The target is a phage protein from Ounavirinae, possibly a single domain of it.

Target sequence: MKDLIEKHERPIYLLYKPRKTLYYVSSTGIMIKQNDDLWVTGASYISTADGKVYARPYEMFNKENWEVLDRKQALEMIKKGEITL

Starting nanobody, numbered sequentially like the target: QVQLVESGGGPVEAGGSLRLSCAASGRVLNTTLLAWFRQAPGKEREFLSVLVEIFQEISIADSVKGRFTMSRDPAKITVYLQMNGLKPEDTAVYYCAALNIKNVDNADKPSAVDDWGQGTQVTVSS

Computed backbone of the complex, before any changes:
Amino acid sequence: MKDLIEKHERPIYLLYKPRKTLYYVSSTGIMIKQNDDLWVTGASYISTADGKVYARPYEMFNKENWEVLDRKQALEMIKKGEITL
Amino acid sequence: QVQLVESGGGPVEAGGSLRLSCAASGRVLNTTLLAWFRQAPGKEREFLSVLVEIFQEISIADSVKGRFTMSRDPAKITVYLQMNGLKPEDTAVYYCAALNIKNVDNADKPSAVDDWGQGTQVTVSS
């Protein structure tokens, strides 16, 4: 998922498939401190449903639950009623 | 139906500034877009700006880019048009507009608008 997110042309959207929730990626390559004083890279993202801001390490995005979308793909899913808003 | 009420218009001298407000109410959804248009005497309605909240996008018409900015109040369904460096050719009735995200690619066209406000007059004197 790291390469899919970091190499994607902006704007970048994330679909969480189990809930059909859509997120706007606000920052990539952010440094996230782990509990063991290690730093890992990740992304920050904003819920399109309620505007809340989230962040996680890239390793916590898996292809089973997460999909990277461009603006056109995100818009088409909204038009089809496939996104929880 | 979305109800839209514009305010903040009036007379202003050339080079001056105004901030217009649009209060939205009624059936405002996450898929509702809010936009600004204007209509000068004898002309068609001209697109100025649109806010697409769920995409974190603001589009500004080239004709006013650098002078006009659009924003929103995060606590309420209100959008603003900040107008700086006003010129006599900016004299117009300014309209708030609501449209559905399905029509976002045509948001610059008056025909894509579902609901209009009553308009607020801006008059820029020399």

All structures and binding effects here are predictions drawn from modelled interfaces, not measurements.

## Variant 1: positions 30, 54 and 101

N30R/I54D/I101L is predicted to weaken binding. In the parent sequence, the nanobody's Asn30 (CDR1) hydrogen-bonds to the backbone of target Ala49, while Ile54 (CDR2) rests against target Thr48 and Ile101 (CDR3) against Leu75 and Ile78. The variant cannot be placed reliably on the target. A carboxylate may suit the hydrophobic contact at 54 poorly, but the changes cannot be separated.

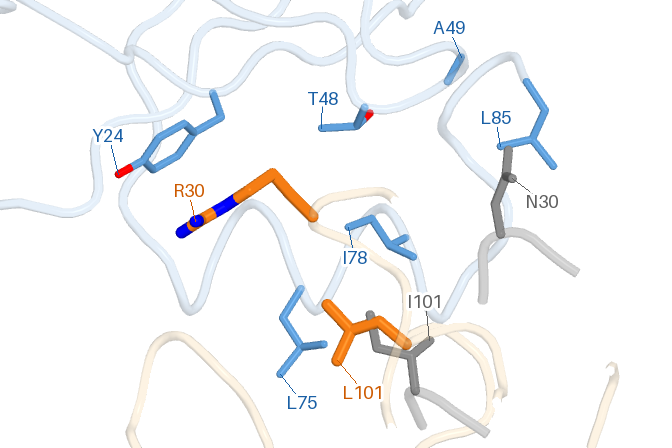
I101L and N30R near target Ala49, Leu75 and Ile78, with old side chains gray, new ones orange and target residues blue. Here and below, any dashes link polar atoms that lie close in one sampled model; the text goes by what most predictions agree on, which may be fewer bonds.

## Variant 2: positions 30, 55 and 104

N30D/F55R/V104I underperforms in silico. The binder's Phe55 (CDR2) nestles among target Tyr13, Arg71, Leu75 and Ile78, and Val104 (CDR3) also meets Leu75. The new contacts are uncertain, but arginine at 55 would bring a positive charge into a largely nonpolar pocket beside Arg71, a plausible liability.

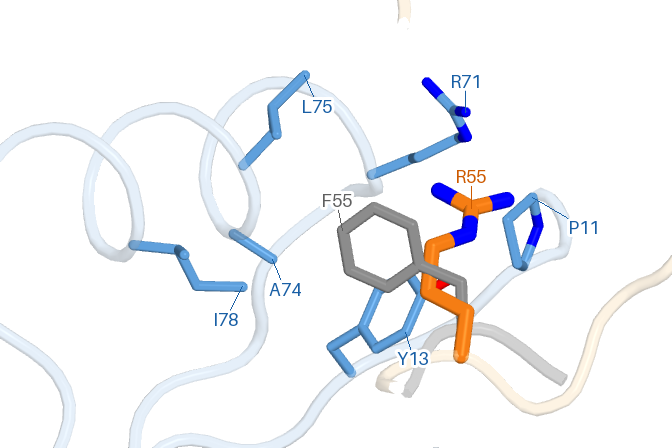
F55R laid onto the parent's pose, with target Tyr13, Arg71, Leu75 and Ile78.

## Variant 3: positions 30, 55 and 105

N30W/F55G/D105F is a much poorer predicted binder, with no dependable binding mode. Glycine would vacate the pocket that Phe55 fills. Large rings also replace the hydrogen-bonding Asn30 and the binder's Asp105 (CDR3), which only grazes target Leu75. Bulk added at these edges seems unable to replace the central ring.

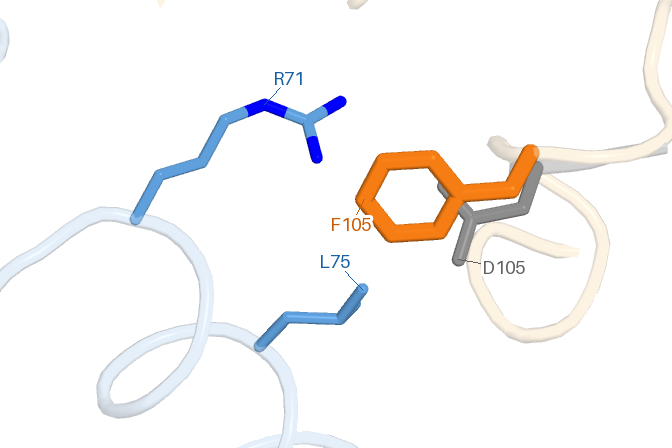
D105F laid onto the parent's pose, with target Arg71 and Leu75.

## Variant 4: positions 54, 56 and 101

I54R/Q56F/I101W is predicted to diminish binding sharply. The binder's Gln56 (CDR2) lies against target Tyr24, and both isoleucines make close nonpolar contacts. All the replacements are larger, so crowding is possible, though the modelled complex is too uncertain to locate a clash.

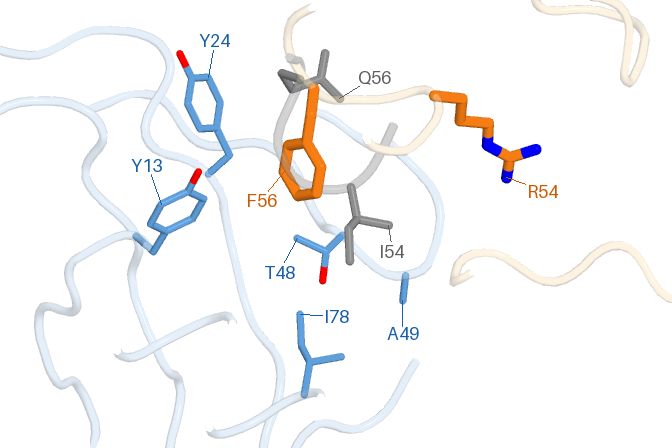
Q56F and I54R laid onto the parent's pose, with target Tyr13, Tyr24 and Thr48.

## Variant 5: positions 30, 104 and 105

N30S/V104S/D105T is computed to be highly unfavorable, and its placement is unresolved. Serine may be too short to keep Asn30's bond to target Ala49, and at 104 it offers Leu75 less nonpolar surface than valine. Threonine also removes the negative charge at 105, close to a target helix bearing Arg71 and Lys79.

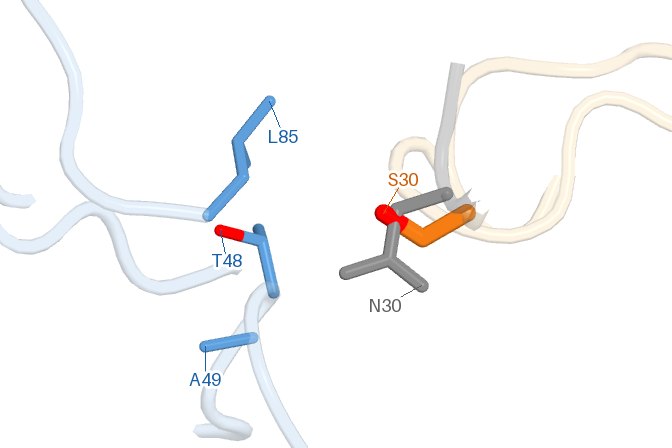
N30S laid onto the parent's pose, with target Thr48, Ala49 and Leu85.

## Variant 6: positions 55, 57 and 105

F55Y/E57P/D105V is predicted to weaken binding greatly, leaving no trustworthy model of the complex. The binder's Glu57 (CDR2) lies along target Arg71 and forms a salt bridge with it. Proline cannot form that bridge and constrains the backbone. With Asp105 also gone, the result says little about whether the Phe55 pocket can accept tyrosine's hydroxyl.

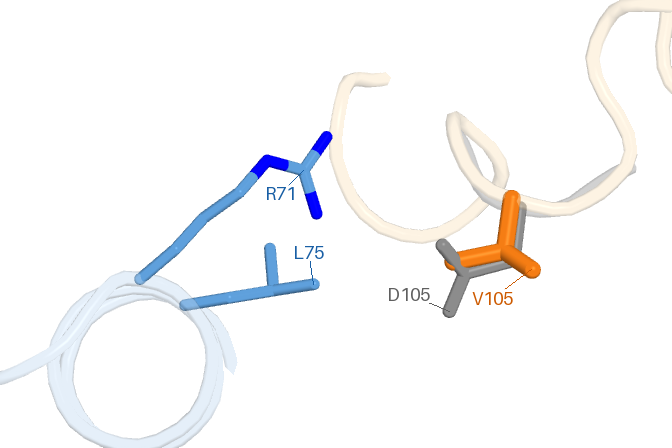
D105V laid onto the parent's pose, with target Arg71 and Leu75.

## Variant 7: position 57

E57G alone is predicted to diminish binding. Glycine has neither the carboxylate that pairs with target Arg71 nor the carbons that lie against it, and the binder no longer settles into a clear position. This isolated change shows that Glu57 matters in the model, probably through that pairing, although extra backbone flexibility could contribute.

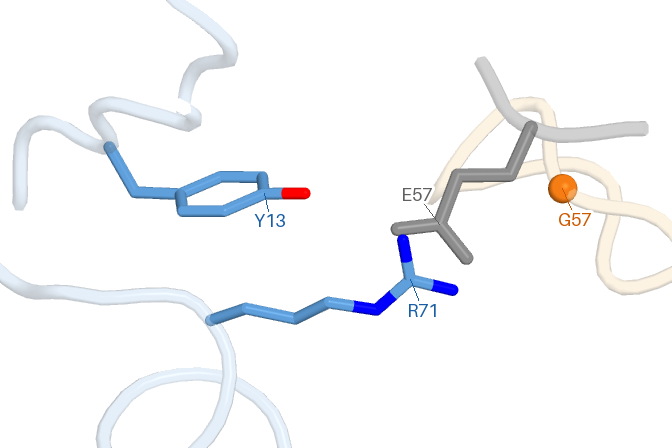
E57G with target Tyr13 and Arg71.

## Variant 8: positions 31, 53 and 102

T31D/E53K/K102L outperforms the parent sequence in silico. Asp31 (CDR1) keeps threonine's contact with target Leu85, and neither residue at 53 (CDR2) touches the target consistently. Leu102 (CDR3) lies against target Lys79 as lysine did, but without a like charge.

Elsewhere in the binder, Asn30 makes closer contact with Ala49, the Phe55 backbone gains a hydrogen bond to Tyr13, and Asp105 now forms a salt bridge with Lys79. The gain belongs to the changes as a group, and all are carried forward into the new parent sequence.

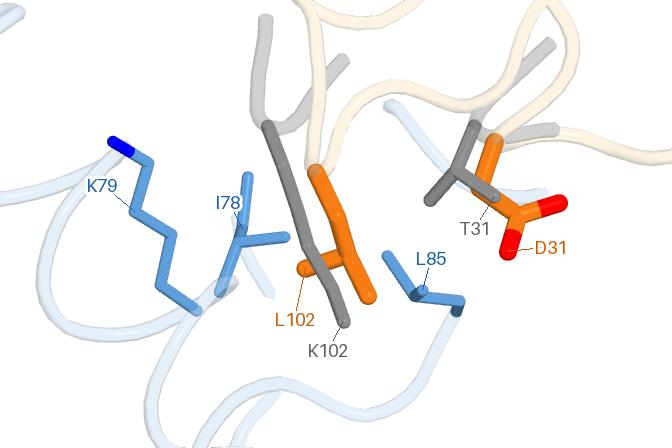
K102L and T31D with target Ile78, Lys79 and Leu85.

## Variant 9: positions 102, 104 and 105

L102V/V104I/D105L underperforms badly in silico. Leucine at 105 cannot keep the salt bridge to target Lys79, and the shorter Val102 may not reach that residue. Isoleucine adds bulk where Val104 meets Leu75. Losing the charge pair is a reasonable explanation, but no reliable structure confirms it.

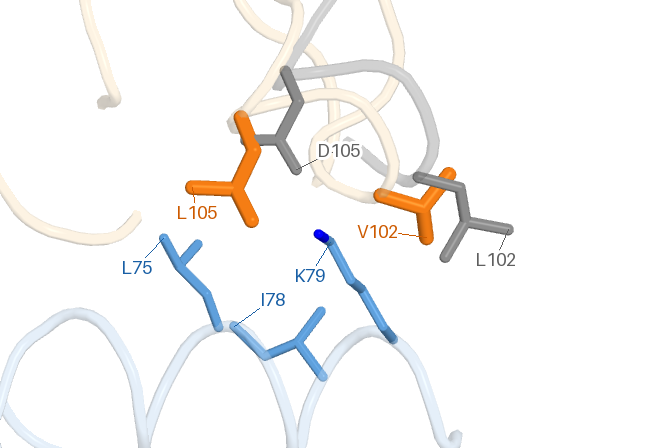
D105L and L102V with target Leu75, Ile78 and Lys79.

## Variant 10: position 102

L102R leaves predicted binding about the same and is not kept. Leucine rests on target Lys79, whereas arginine only brushes Ile78, Lys79 and Gly81. The position appears tolerant, even of a positive charge, which cautions against crediting variant 8 simply to relief of repulsion between lysines.

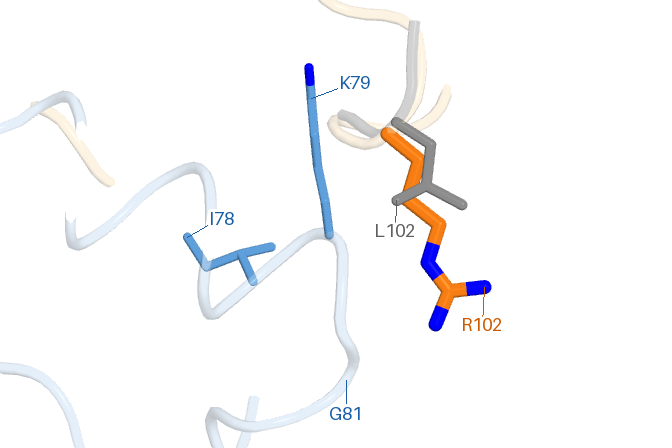
L102R with target Ile78, Lys79 and Gly81.

## Variant 11: positions 30, 31 and 105

N30V/D31E/D105R is computed to be strongly unfavorable. Valine lacks the amide that Asn30 offers the target's Ala49 backbone, and glutamate lengthens the side chain beside Leu85. Arginine at 105 could turn attraction to Lys79 into repulsion, although the variant's position on the target is undetermined.

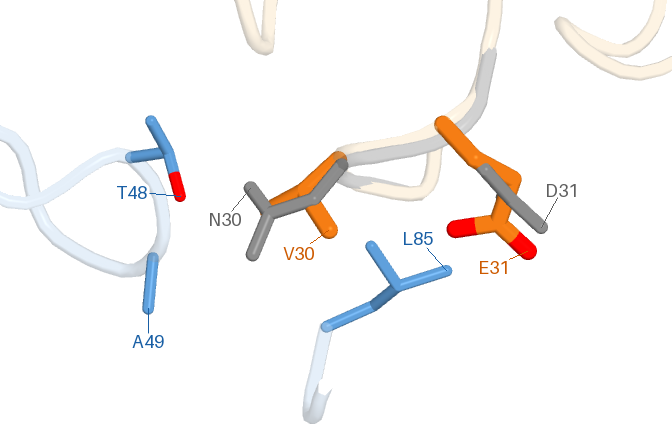
N30V and D31E laid onto the parent's pose, with target Ala49 and Leu85.

## Variant 12: positions 31, 54 and 55

D31N/I54V/F55N is a poorer predicted binder, without a well-defined interface. The changes beside target Leu85 and Thr48 are modest: a charge lost at 31 and a carbon at 54. The likelier cost is at 55, where a small polar amide replaces the ring enclosed by Tyr13, Arg71, Ala74, Leu75 and Ile78.

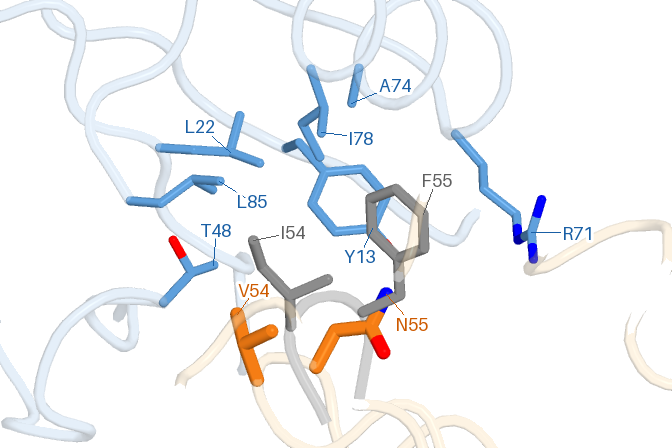
F55N and I54V laid onto the parent's pose, with target Tyr13, Thr48, Arg71, Ala74 and Ile78.

## Variant 13: positions 57, 102 and 105

E57P/L102M/D105Q is predicted to diminish binding severely, and the complex cannot be modelled with assurance. Methionine could plausibly match leucine's contact with target Lys79. However, the binder loses the acids that pair with Arg71 and Lys79, and glutamine, though polar, supplies no countercharge.

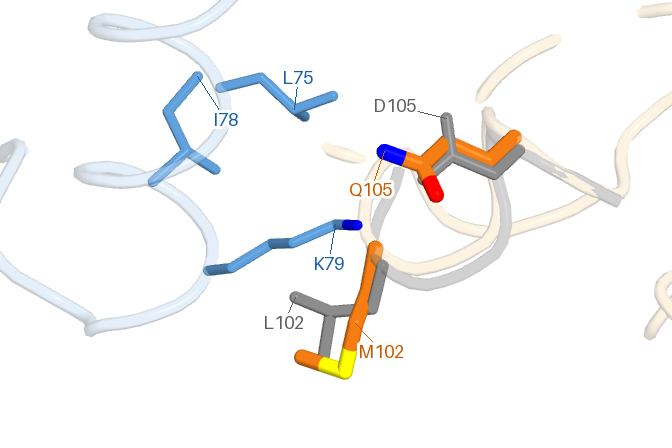
L102M and D105Q laid onto the parent's pose, with target Leu75, Ile78 and Lys79.

## Variant 14: position 31

D31E is computed to be roughly neutral, so Asp31 stays. Glutamate keeps both the charge and the contact with target Leu85. Since the extra length is tolerated here, the large loss in variant 11 more probably arose at 30 or 105.

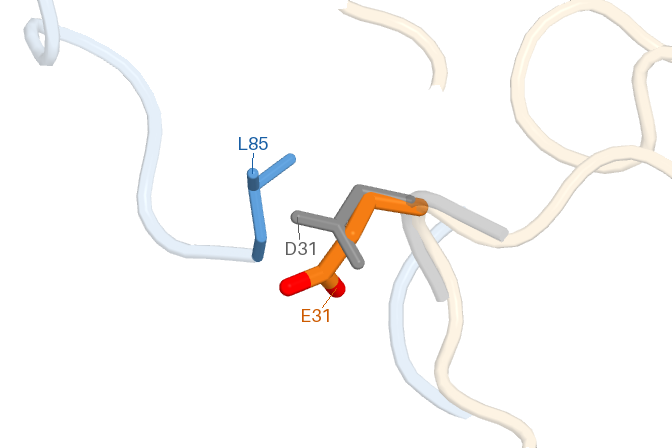
D31E with target Leu85.

## Variant 15: positions 30, 104 and 105

N30Q/V104R/D105G underperforms by a wide margin in silico. Glutamine extends the amide that reaches target Ala49, arginine puts a charge against nonpolar Leu75, and glycine abandons the bridge to Lys79. No clear binding mode emerges, perhaps partly because CDR3 becomes more positive opposite an already basic helix.

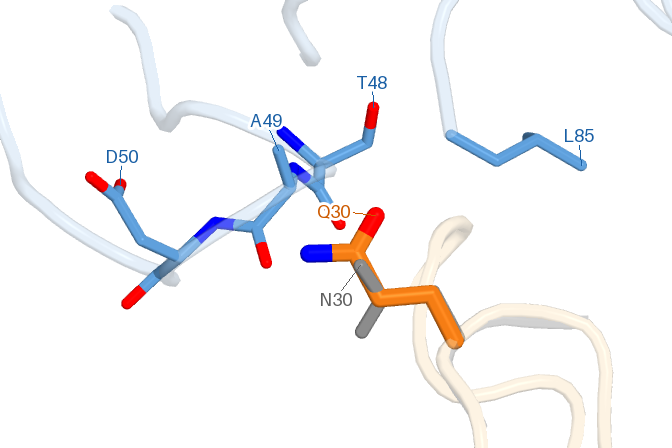
N30Q laid onto the parent's pose, with target Thr48, Ala49 and Leu85.

## Variant 16: position 56

Q56H is predicted to strengthen binding and joins the parent sequence. Like glutamine, histidine lies against target Tyr24, but its flat, compact ring may fit the aromatic surface better. The binder also shifts: Ile54 gains contact with Ile78 and Phe55 with Leu22, while Asn30 leaves Ala49 and sits against Leu85. The loss of Asn30's hydrogen bond suggests that this bond is dispensable.

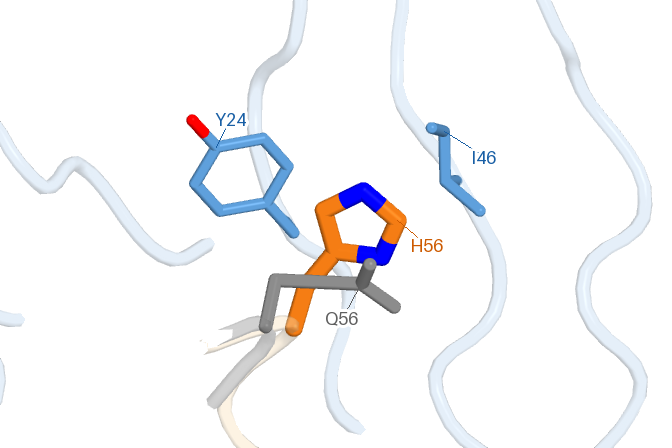
Q56H with target Tyr24 and Ile46.

## Variant 17: positions 30, 56 and 101

N30V/H56F/I101V is computed to be unfavorable. Val30 keeps the contact with target Leu85, and Phe56 reaches beyond Tyr24 to Ile46 and Thr48. Yet Val101 only skims Leu75 and Ile78, where isoleucine sat firmly against Ile78, and Phe55 loses Leu22. Broader contact at 56 apparently fails to offset looser packing elsewhere, though no single change can be blamed.

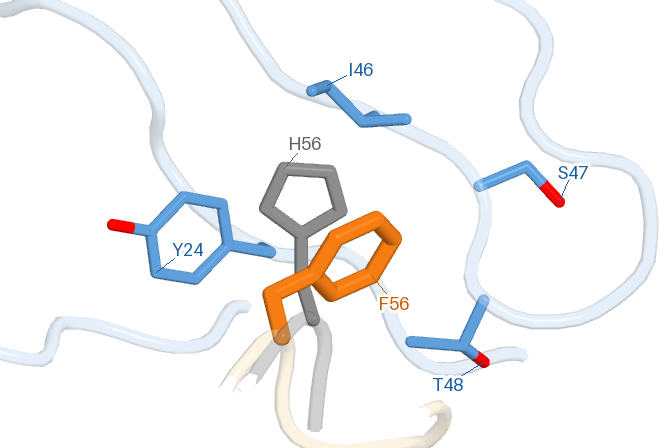
H56F with target Tyr24, Ile46 and Thr48.

## Variant 18: positions 33, 34 and 54

L33V/L34F/I54V is predicted to boost binding and becomes the parent sequence. Binder residues 33 and 34 (CDR1) make no sustained target contact before or after, so any effect is presumably indirect, perhaps through loop support. Val54 meets target Leu85, whereas Ile54 met Ile78. These contacts do not explain the gain, but valine's acceptance here points further toward F55N as the liability in variant 12.

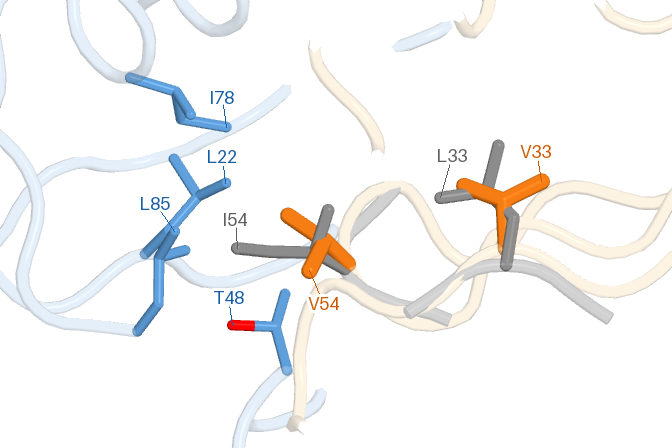
I54V and L33V with target Leu22, Thr48, Ile78 and Leu85.

## Variant 19: positions 57, 104 and 105

E57R/V104D/D105E is a far poorer predicted binder and has no reliable placement. In the current parent, both Glu57 and Asp105 form salt bridges with target Arg71. Glutamate preserves the charge at 105, but Arg57 would face a like charge and Asp104 would press a carboxylate against Leu75. Either mismatch could account for the loss.

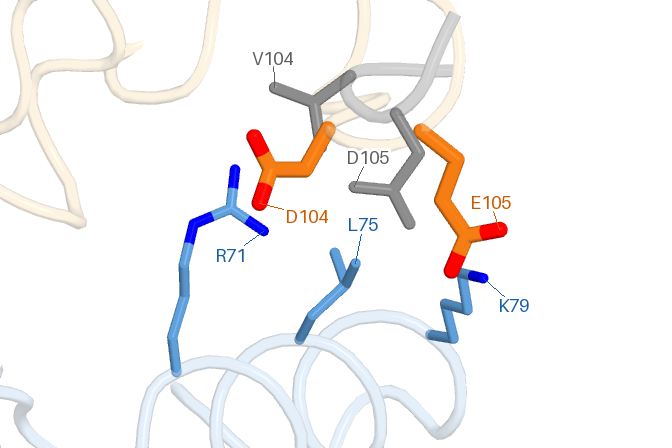
V104D and D105E laid onto the parent's pose, with target Arg71, Leu75 and Lys79.

## The resulting design and its interface

The best design is variant 18, which carries T31D/L33V/L34F/E53K/I54V/Q56H/K102L. It is a far better predicted binder than the starting nanobody, and its interface is modelled with confidence.

Final sequence: QVQLVESGGGPVEAGGSLRLSCAASGRVLNDTVFAWFRQAPGKEREFLSVLVKVFHEISIADSVKGRFTMSRDPAKITVYLQMNGLKPEDTAVYYCAALNILNVDNADKPSAVDDWGQGTQVTVSS

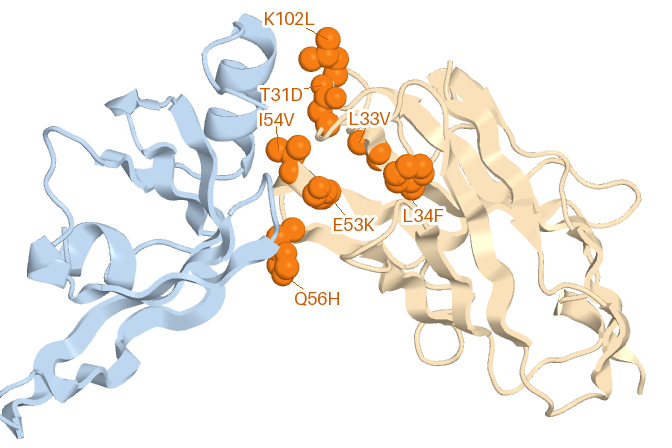
The final complex, with the target pale blue, the binder pale orange and side chains that differ from the start as orange spheres.

The predictions favor a binder centered on CDR2. Phe55 fills the pocket formed by target Tyr13, Leu22, Arg71, Ala74, Leu75 and Ile78, and its backbone hydrogen-bonds to Tyr13. Beside it, a compact ring, His56, suits Tyr24 and Ile46, and an acid, Glu57, pairs with Arg71. Only at 56 and 57 do single changes establish these preferences.

In CDR3, the models favor a small hydrophobic residue at 104 against Leu75 and an acid at 105, which pairs with Lys79 or, finally, Arg71. At the other edge, binder Asn30, Asp31 and Val54 gather around target Leu85, with Asn30 also touching Ala49 and Lys53 hydrogen-bonding to its backbone. There is latitude at 31, which takes either acid, and at 102, which takes leucine or arginine.

The predictions discourage removing the acid at 57. Less directly, because these changes came in groups, they also argue against replacing Phe55, neutralizing or reversing the charge at 105, and placing polar or charged side chains at 104 against Leu75.